Nanobody replacements against a bacterial cyclic nucleotide-binding domain-containing protein

The surface covered by the nanobody has two parts: a stretch of strand and loop, and the face of a helix near the target's C-terminus. The target is a bacterial protein containing a cyclic nucleotide-binding domain.

Target sequence: MADLKTREVKKDEILIHAGEADNDLYRVESGKFLAFHVTGSRIDPIKVCEPGKFLGTLRFFLDIKRVLYFVALEDSTVTIIPGDQMKEQFPPWLANIGKSLSAKILDNIKLITNVGVKRKGELMSPLSIEEQRHFFGLIKKD

Starting nanobody: EVQLVESGGGVVQPGGSLRLSCVASRIISSLIFTAWYRQTPGNQRDWLATILEDDDTFYADSVKGRFTVSRDNAKNTVYLQMNSLRPEDTALYYCRDEIGGYWGQGTLVTVSS

Computed backbone of the complex, before any changes:
């Protein structure tokens, strides 16, 4: 594998912004990230991503703009995986599997944000008032 | 469980003003992180404005300078003051409790000459 670059991400820095078209994937090497969805000013936490997890898979597999924000919960490092370069090397059958799984995740995000349906074992607890204010402030400043 | 009720919608001429109200229907609820949205037929609900527990406020670019969100804690009410209304402001307006994710039923605003 070619030498992939790493990037330091400071606590509270947003690595991936919803609505953007950039296509890179990131693998968490150290630290941890919160994935969250935004509807207006409401923040819905999706999951905490620890070392070994990949960030940005929805955009990569579905070829849609970024859906989730990813923010560092502590000083973190990631490996940058150039999305366009990797798409050209992806076998079609594996790409189809990734697309199918990503579409299911997106549907679940829409259910959570529109209907508030709890999901067993995969749902984070709702954010506290202080957490809502904190993360909302980050997306407005950044 | 919180139930929100919007009111103050109606028909107004272009350039006119309306004041919408959002009140929690239960005395134990709090409107400490409340937002206004609007929806036109066939479209998603658009975020307009948010007010936080310390009265800090945020606005979508489309309404900055025309709409003002405010709160009266004594009445447990959040307001949306809408000035310089345009025909494209015609929509069903909702408030939402951003902590619990609860929506109101909406109040209709029609801007027509």
């Amino acid at each position: 594998m070619a030498d992939l670059k790493t990037r330091e991400v400071k606590k509270d820095e947003i690595l991936i912004h919803a609505g953007e078209a950039d296509n890179d994937l990131y693998r968490v090497e150290s630290g941890k990230f919160l994935a969250f969805h935004v509807t207006g000013s409401r923040i819905d936490p999706i999951k905490v991503c620890e070392p070994g997890k990949f960030l940005g898979t929805l955009r990569f597999f579905l070829d849609i703009k970024r859906v989730l924000y990813f923010v560092a919960l502590e000083d973190s490092t990631v490996t940058i995986i150039p999305g366009d370069q990797m798409k050209e090397q992806f076998p079609p059958w594996l790409a189809n599997i990734g697309k199918s799984l990503s579409a299911k995740i997106l549907d679940n995000i829409k259910l959570i944000t529109n209907v508030g349906v709890k999901r067993k074992g995969e749902l984070m607890s709702p954010l506290s008032i202080e957490e809502q204010r904190h993360f909302f402030g980050l997306i407005k400043k950044d | 469980e919180v139930q929100l009720v919007e009111s103050g919608g109606g028909v107004v001429q272009p350039g006119g003003s309306l004041r919408l109200s959002c009140v929690a229907s239960r005395i134990i609820s709090s409107l400490i992180f409340t937002a206004w949205y609007r929806q036109t037929p066939g479209n998603q609900r658009d975020w307009l404005a948010t007010i936080l527990e310390d009265d800090d406020t945020f606005y979508a670019d489309s309404v900055k300078g025309r709409f003002t969100v405010s709160r009266d804690n004594a009445k447990n009410t959040v307001y949306l003051q809408m000035n310089s209304l345009r025909p494209e402001d015609t929509a069903l307006y909702y408030c939402r409790d951003e902590i619990g994710g609860y929506w109101g039923q909406g109040t209709l605003v029609t801007v027509s000459s």

Numbering is sequential along each chain and follows no antibody scheme. All structures and outcomes here are computed, with no affinity measurement behind them.

The target's strand and loop present Thr39, Gly40, Ser41 and Arg42. Its helix presents nonpolar Ile129 and Phe136 among Glu130, Gln132, Arg133, Gly137 and Lys140. At the start, the binder's framework residues Tyr37 and Trp47 cover the loop, CDR3 runs along Arg42, and CDR1 and CDR2 meet the helix. Each step is compared with the parent, the best design up to that point. Replacements always refer to the binder.

The first step, E98D in CDR3, is predicted to be deleterious. The parent's Glu98 hydrogen-bonds to target Ser41, lies against Arg42 and makes hydrogen bonds involving the backbone there. Aspartate keeps the charge but is one carbon shorter, and the variant cannot be placed reliably on the target. Reach probably matters here, although there are no new contacts to confirm it.

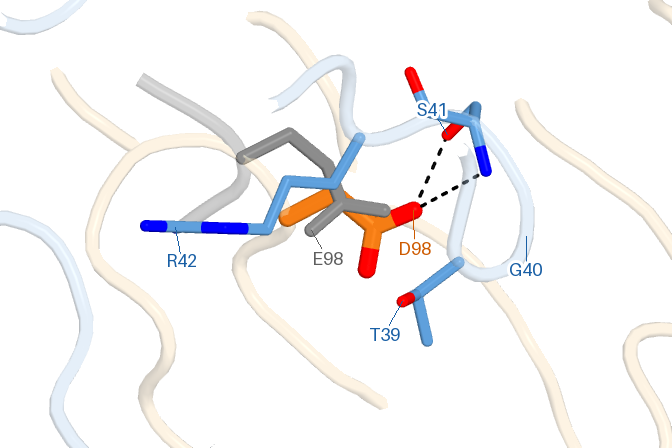
E98D beside target Thr39, Gly40, Ser41 and Arg42, with the old side chain gray, the new one orange and target residues blue. In every panel, a dashed line is a polar contact in that particular model; the discussion ignores those that don't recur across predictions.

F33D, in CDR1, gives a poorer predicted binder. Phe33 rests against Gln132 on the target helix, while the aspartate variant has no dependable bound arrangement. Trading a broad ring for a small carboxylate plausibly removes packing and puts a charge where it is costly to bury.

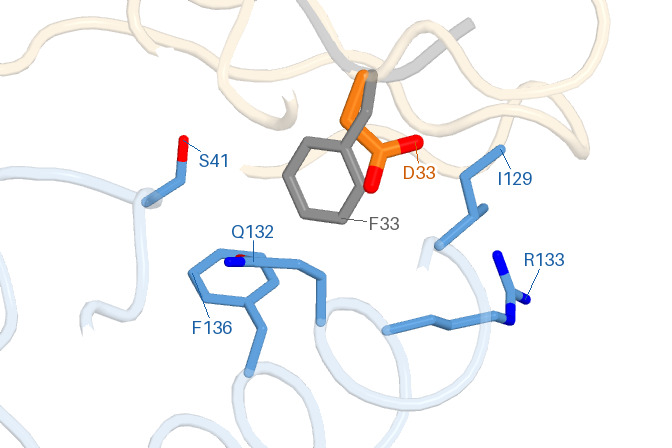
F33D laid onto the parent's pose, near target Ser41, Ile129, Gln132, Arg133 and Phe136.

The CDR2 pair L52F and E53D is predicted to be beneficial. Leu52 touches only target Arg133, whereas Phe52 spreads across Gln132, Arg133 and Phe136. Asp53 keeps the salt bridge to Arg133 and adds contact with Ile129, though it also sits near the like charge of Glu130. Elsewhere, binder Phe33 reaches Ile129 and Ile99 leaves Gln132. Fuller coverage of the helix may explain the gain, but this step cannot divide the credit. Both replacements enter the parent.

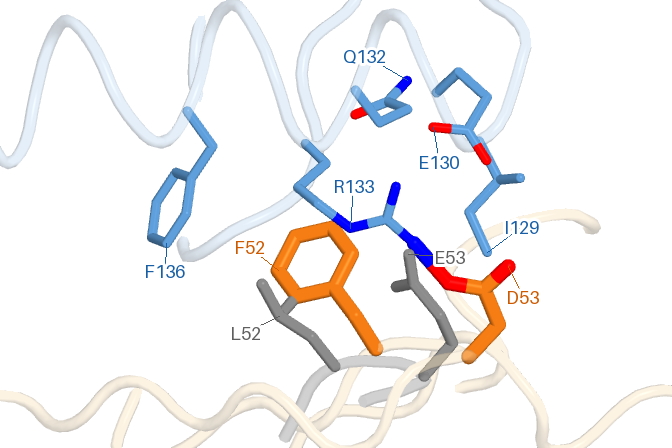
L52F and E53D with target Ile129, Glu130, Gln132, Arg133 and Phe136.

Combining I32S, F58Y and I99L yields a better predicted binder. In CDR3, Ile99 only grazes target Arg42 in this parent, while Leu99 makes a backbone hydrogen bond to it and leans on Ile129. In CDR1, the small Ser32 gives up most of Ile32's contact with that same Ile129. In CDR2, Tyr58 stays on Phe136 but lacks Phe58's contact with Lys140. Binder Phe33 also gains target Ser41. A better seating of CDR3 may outweigh the losses, though no replacement is tested alone. All three are carried forward.

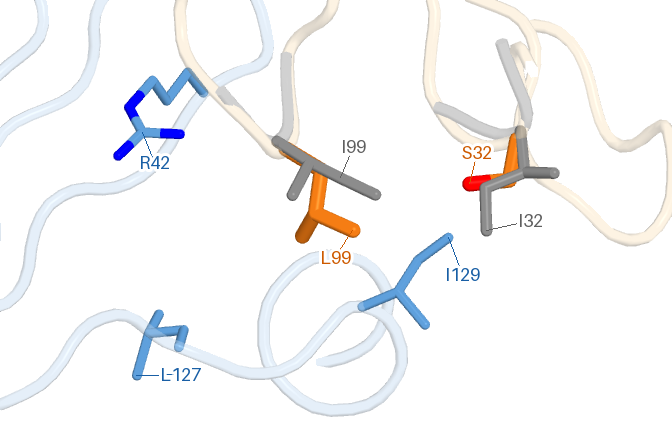
I32S and I99L with target Arg42, Leu127 and Ile129.

With D53E and G100D, the change is predicted to be deleterious. Glu53 still pairs with target Arg133 but loses Asp53's contact with Ile129. Position 100 in CDR3 only brushes Arg42 as either glycine or aspartate, so the added acid finds no salt bridge. The lost packing is the visible cost, although removing a flexible glycine could also matter.

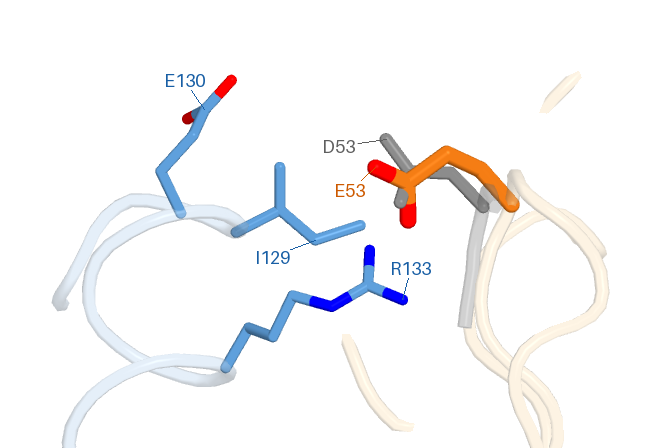
D53E with target Ile129, Glu130 and Arg133.

R96K, alone in CDR3, is predicted to be beneficial. Arg96 lies against target Arg42, bringing positive charges together, whereas Lys96 has no persistent contact with the target. Binder Trp47 gains contact with Ser41, Asp54 with Arg133 and Tyr58 with Gly137, while Glu98 loses a hydrogen bond to the Arg42 backbone. Lysine is still positive, so the likely benefit in this setting is that its charge stays clear of Arg42. Lys96 joins the parent.

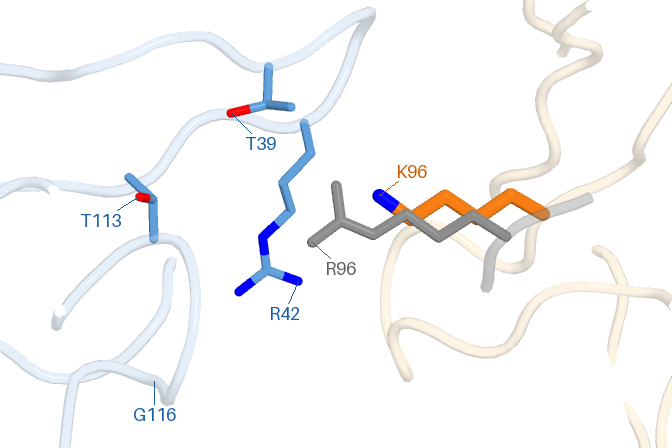
R96K with target Thr39, Arg42, Thr113 and Gly116.

A35R makes a far poorer predicted binder. Ala35, at the end of CDR1, is just within reach of target Ser41, and with arginine no credible complex emerges. A long, charged side chain probably lacks room beside the target loop, and it would add positive charge near Arg42.

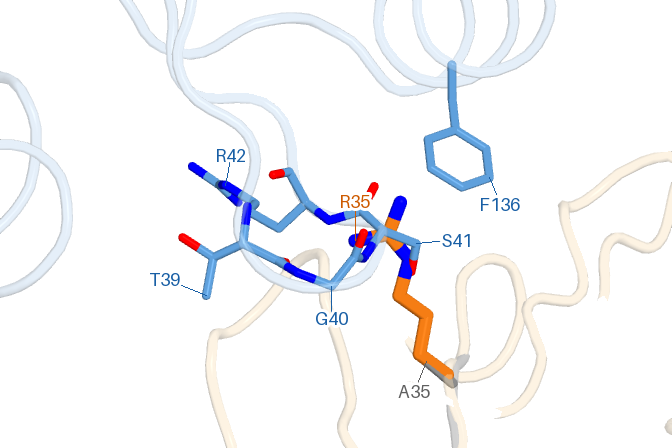
A35R laid onto the parent's pose, near target Thr39, Gly40, Ser41, Arg42 and Phe136.

The next step joins F33L, D53E and K96R, and is predicted to be deleterious. Leu33 keeps target Ile129 and Gln132 but misses Ser41, which the phenylalanine ring reaches. Glu53 retains Ile129 and the Arg133 salt bridge, and Arg96 is again close to Arg42. Binder Phe52, Asp54 and Tyr58 each lose some packing on the helix. A new salt bridge from binder Asp56 to Arg133 and Glu98's restored bond to the Arg42 backbone evidently do not compensate.

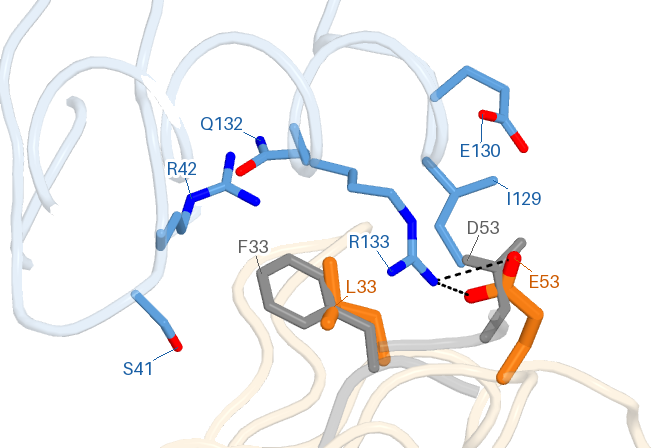
F33L and D53E with target Ser41, Arg42, Ile129, Glu130, Gln132 and Arg133.

S32D, F33L and Y58F together produce a poorer predicted binder. Asp32, like serine, hardly meets target Ile129. Leu33 again falls short of Ser41, and Phe58 keeps Phe136 while losing Gly137 and Lys140. Binder Glu98 regains its bond to the Arg42 backbone, but Asp54 loses packing against Arg133. Smaller side chains at 33 and 58 seem to thin the interface, with the share of each unresolved.

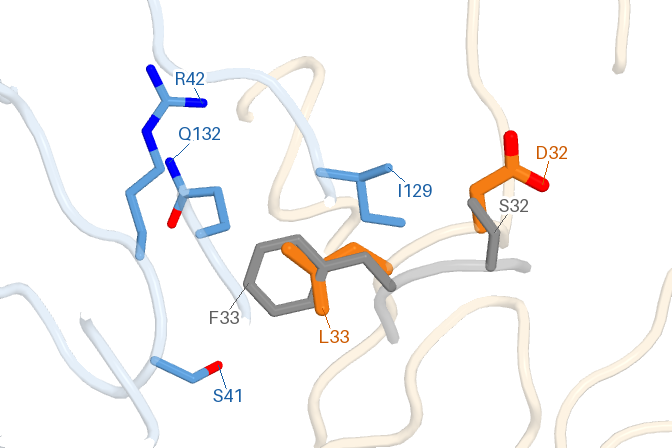
S32D and F33L with target Ser41, Arg42, Ile129 and Gln132.

The set T50A, D53F and L99K is predicted to be strongly deleterious. Ala50 in CDR2 lacks the hydroxyl with which Thr50 hydrogen-bonds to target Ser41. Phe53 lies against Ile129, Glu130 and Arg133 but cannot form a salt bridge. Lys99 still touches Ile129, without the backbone hydrogen bond to Arg42, and binder Phe33 slips off Ile129. Although binder Trp47 now bonds to Ser41 and Asp56 pairs with Arg133, these appear to be poor substitutes for the polar interactions lost.

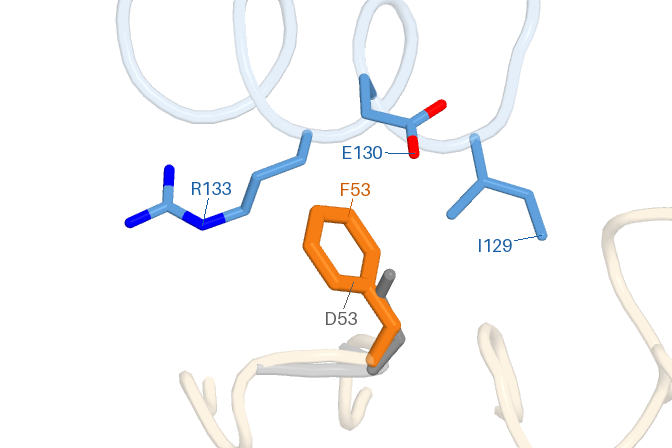
D53F with target Ile129, Glu130 and Arg133.

A much poorer predicted binder comes from D53E, D54F and Y58F. In the parent, Asp53 and Asp54 both form salt bridges with target Arg133, and Tyr58 covers Phe136, Gly137 and Lys140. The variant has no trustworthy placement, so its contacts cannot be read. Lengthening one acid while turning its neighbour into a bulky ring may disrupt the fit of CDR2 around Arg133.

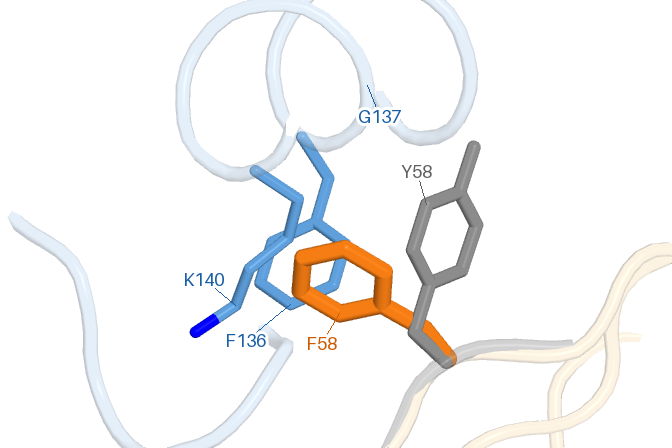
Y58F laid onto the parent's pose, near target Phe136, Gly137 and Lys140.

D53L with Y58W is predicted to be deleterious by a wide margin. Trp58 touches the same target residues as tyrosine, but Leu53 holds no lasting contact, giving up both Ile129 and the Arg133 salt bridge. Binder Phe33 loses Ile129, and Phe52 loses Gln132 and Phe136. The missing acid is the more obvious suspect, though the larger tryptophan could also shift CDR2.

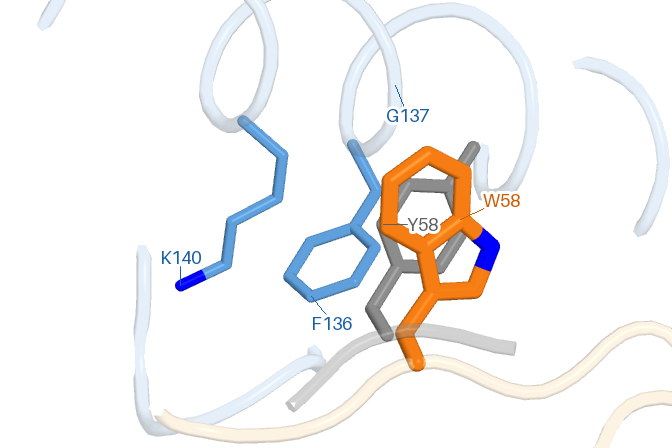
Y58W with target Phe136, Gly137 and Lys140.

S32D, D54N and Y58F are predicted to be neutral as a group, and the parent stays. Asp32 now contacts target Ile129, while binder Phe33 loses it. Asn54 remains against Arg133 without a salt bridge, binder Asp56 also touches that arginine, and Phe58 keeps all of tyrosine's partners. The charge at 54 and the hydroxyl at 58 thus seem dispensable in this combination. The earlier variant with S32D and Y58F had F33L in place of D54N and fared worse, which points tentatively to the value of Phe33.

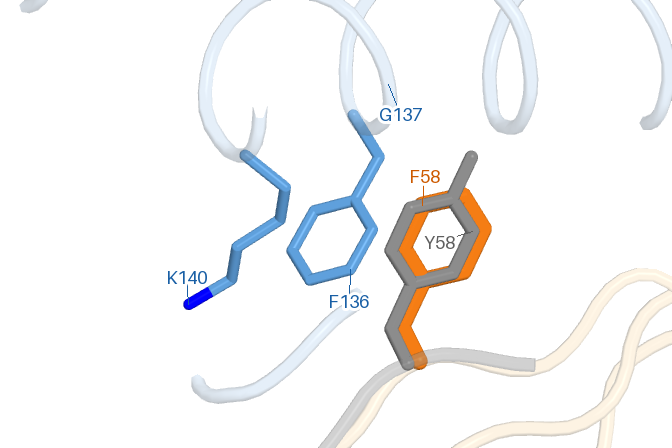
Y58F with target Phe136, Gly137 and Lys140.

On its own, F52K gives a far poorer predicted binder. Phe52 spans target Gln132, Arg133 and Phe136, and the lysine variant finds no convincing position on the target. Lysine removes the flat packing surface and brings a positive charge next to Arg133, either of which could account for the loss.

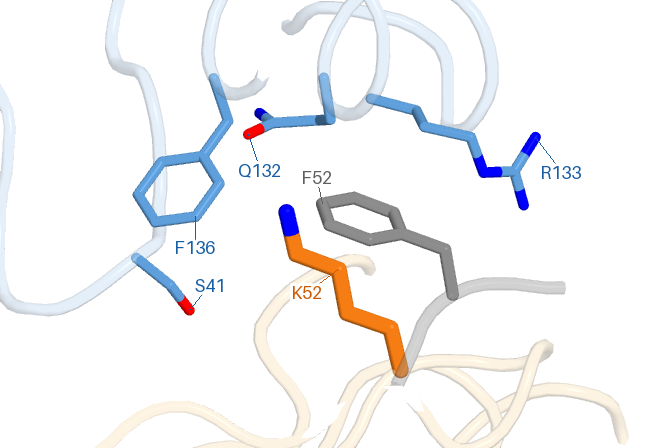
F52K with target Ser41, Gln132, Arg133 and Phe136.

Pairing Y58R with L99Q is predicted to be deleterious. Arg58 retains target Phe136 but leaves Gly137 and Lys140, perhaps repelled by the lysine. Gln99 preserves the backbone hydrogen bond to Arg42 and the contact with Ile129, though an amide is a less natural partner for isoleucine. Binder Phe33 loses Ser41, and Phe52 loses Gln132 and Phe136, so the effects extend beyond the replaced positions.

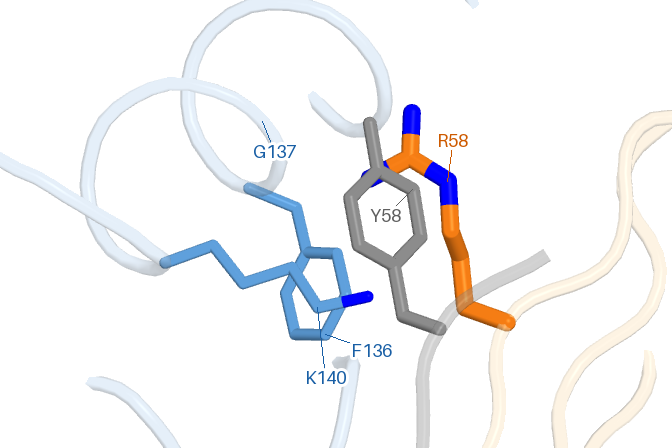
Y58R with target Phe136, Gly137 and Lys140.

D53E by itself makes a poorer predicted binder. Glu53 keeps the salt bridge to target Arg133 and is no longer close to Glu130, yet both it and binder Phe33 lose Ile129. This isolates a preference for aspartate in this parent. The shorter acid probably lets the binder sit closer to the helix, which seems worth the nearby like charge.

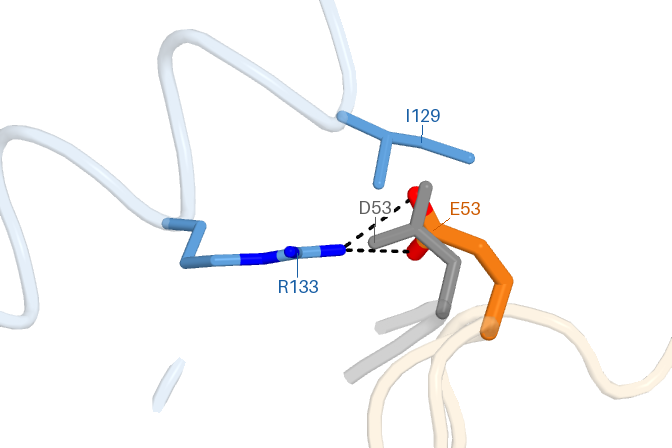
D53E with target Ile129 and Arg133.

F52M, D54Q and Y58F are predicted to be strongly deleterious in combination. Met52 keeps target Arg133 and Phe136 but misses Gln132. Gln54 touches Arg133 without a salt bridge, although binder Asp56 forms one, and Phe58 loses Gly137. Since an amide at 54 and phenylalanine at 58 were tolerated together earlier, losing the ring at 52 is a plausible cause, but glutamine's extra length is not excluded.

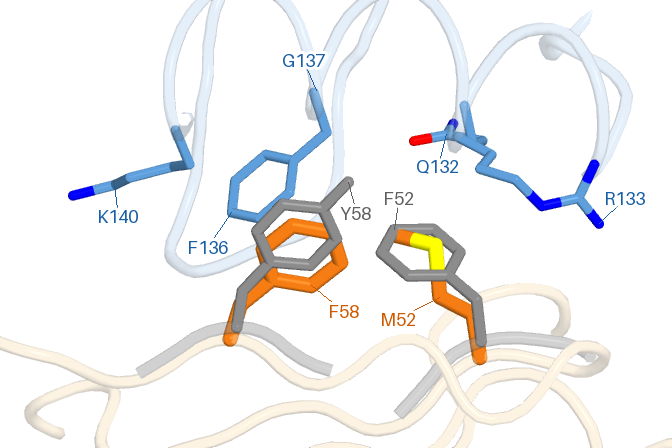
F52M and Y58F with target Gln132, Arg133, Phe136, Gly137 and Lys140.

With F33L and D53E, the result is a much poorer predicted binder. Leu33 keeps only target Gln132, and Glu53 merely skims Ile129 and Arg133, with no salt bridge. Binder Phe52, Asp54 and Tyr58 also lose some helix contacts. The drop exceeds that of D53E alone, again suggesting that the ring at 33 matters. The same pair fared less badly alongside K96R, so the preference at 96 appears to depend on the rest of the interface.

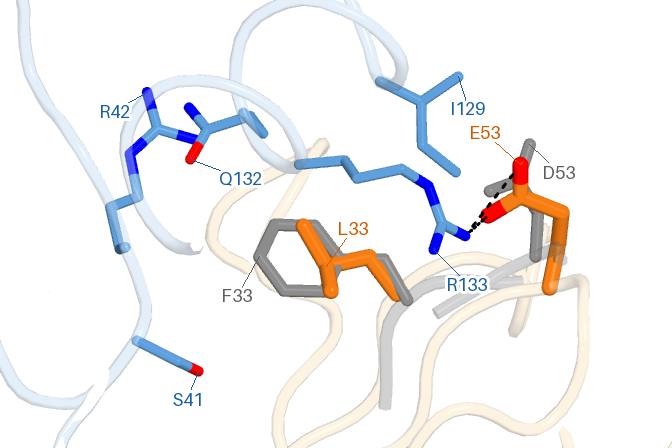
F33L and D53E with target Ser41, Arg42, Ile129, Gln132 and Arg133.

The best design overall is the parent established by R96K, carrying I32S, L52F, E53D, F58Y, R96K and I99L. It is a far better predicted binder than the starting nanobody, and its modelled interface is moderately confident.

Final nanobody: EVQLVESGGGVVQPGGSLRLSCVASRIISSLSFTAWYRQTPGNQRDWLATIFDDDDTYYADSVKGRFTVSRDNAKNTVYLQMNSLRPEDTALYYCKDELGGYWGQGTLVTVSS

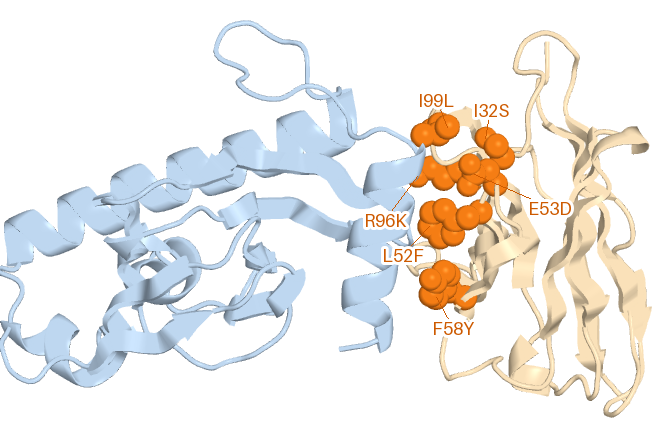
The whole final complex, with the target pale blue, the binder pale orange and side chains that differ from the start as orange spheres.

Along the target helix, the predictions favor aromatic side chains: binder Phe33 reaching from Ser41 to Ile129 and Gln132, Phe52 across Gln132, Arg133 and Phe136, and tyrosine, or in some settings phenylalanine, at 58 over Phe136, Gly137 and Lys140. They favor a short acid at binder position 53, which pairs with Arg133 while staying against Ile129. Asp54 adds to that pairing, though asparagine is tolerated in one combination.

At the target's strand and loop, the predictions favor the full reach of binder Glu98 toward Ser41 and Arg42, a small residue at 35, and a side chain at 96 that stays clear of Arg42. The best design also keeps Thr50 bonded to Ser41, Leu99 linking Arg42 with Ile129, and Tyr37 and Trp47 over the loop, though none of these is tested alone. The changes to avoid are new positive charges near target Arg42, Arg133 or Lys140, loss of the rings at binder positions 33 and 52, and swaps that keep the charge at 53 or 98 but alter the length of the acid.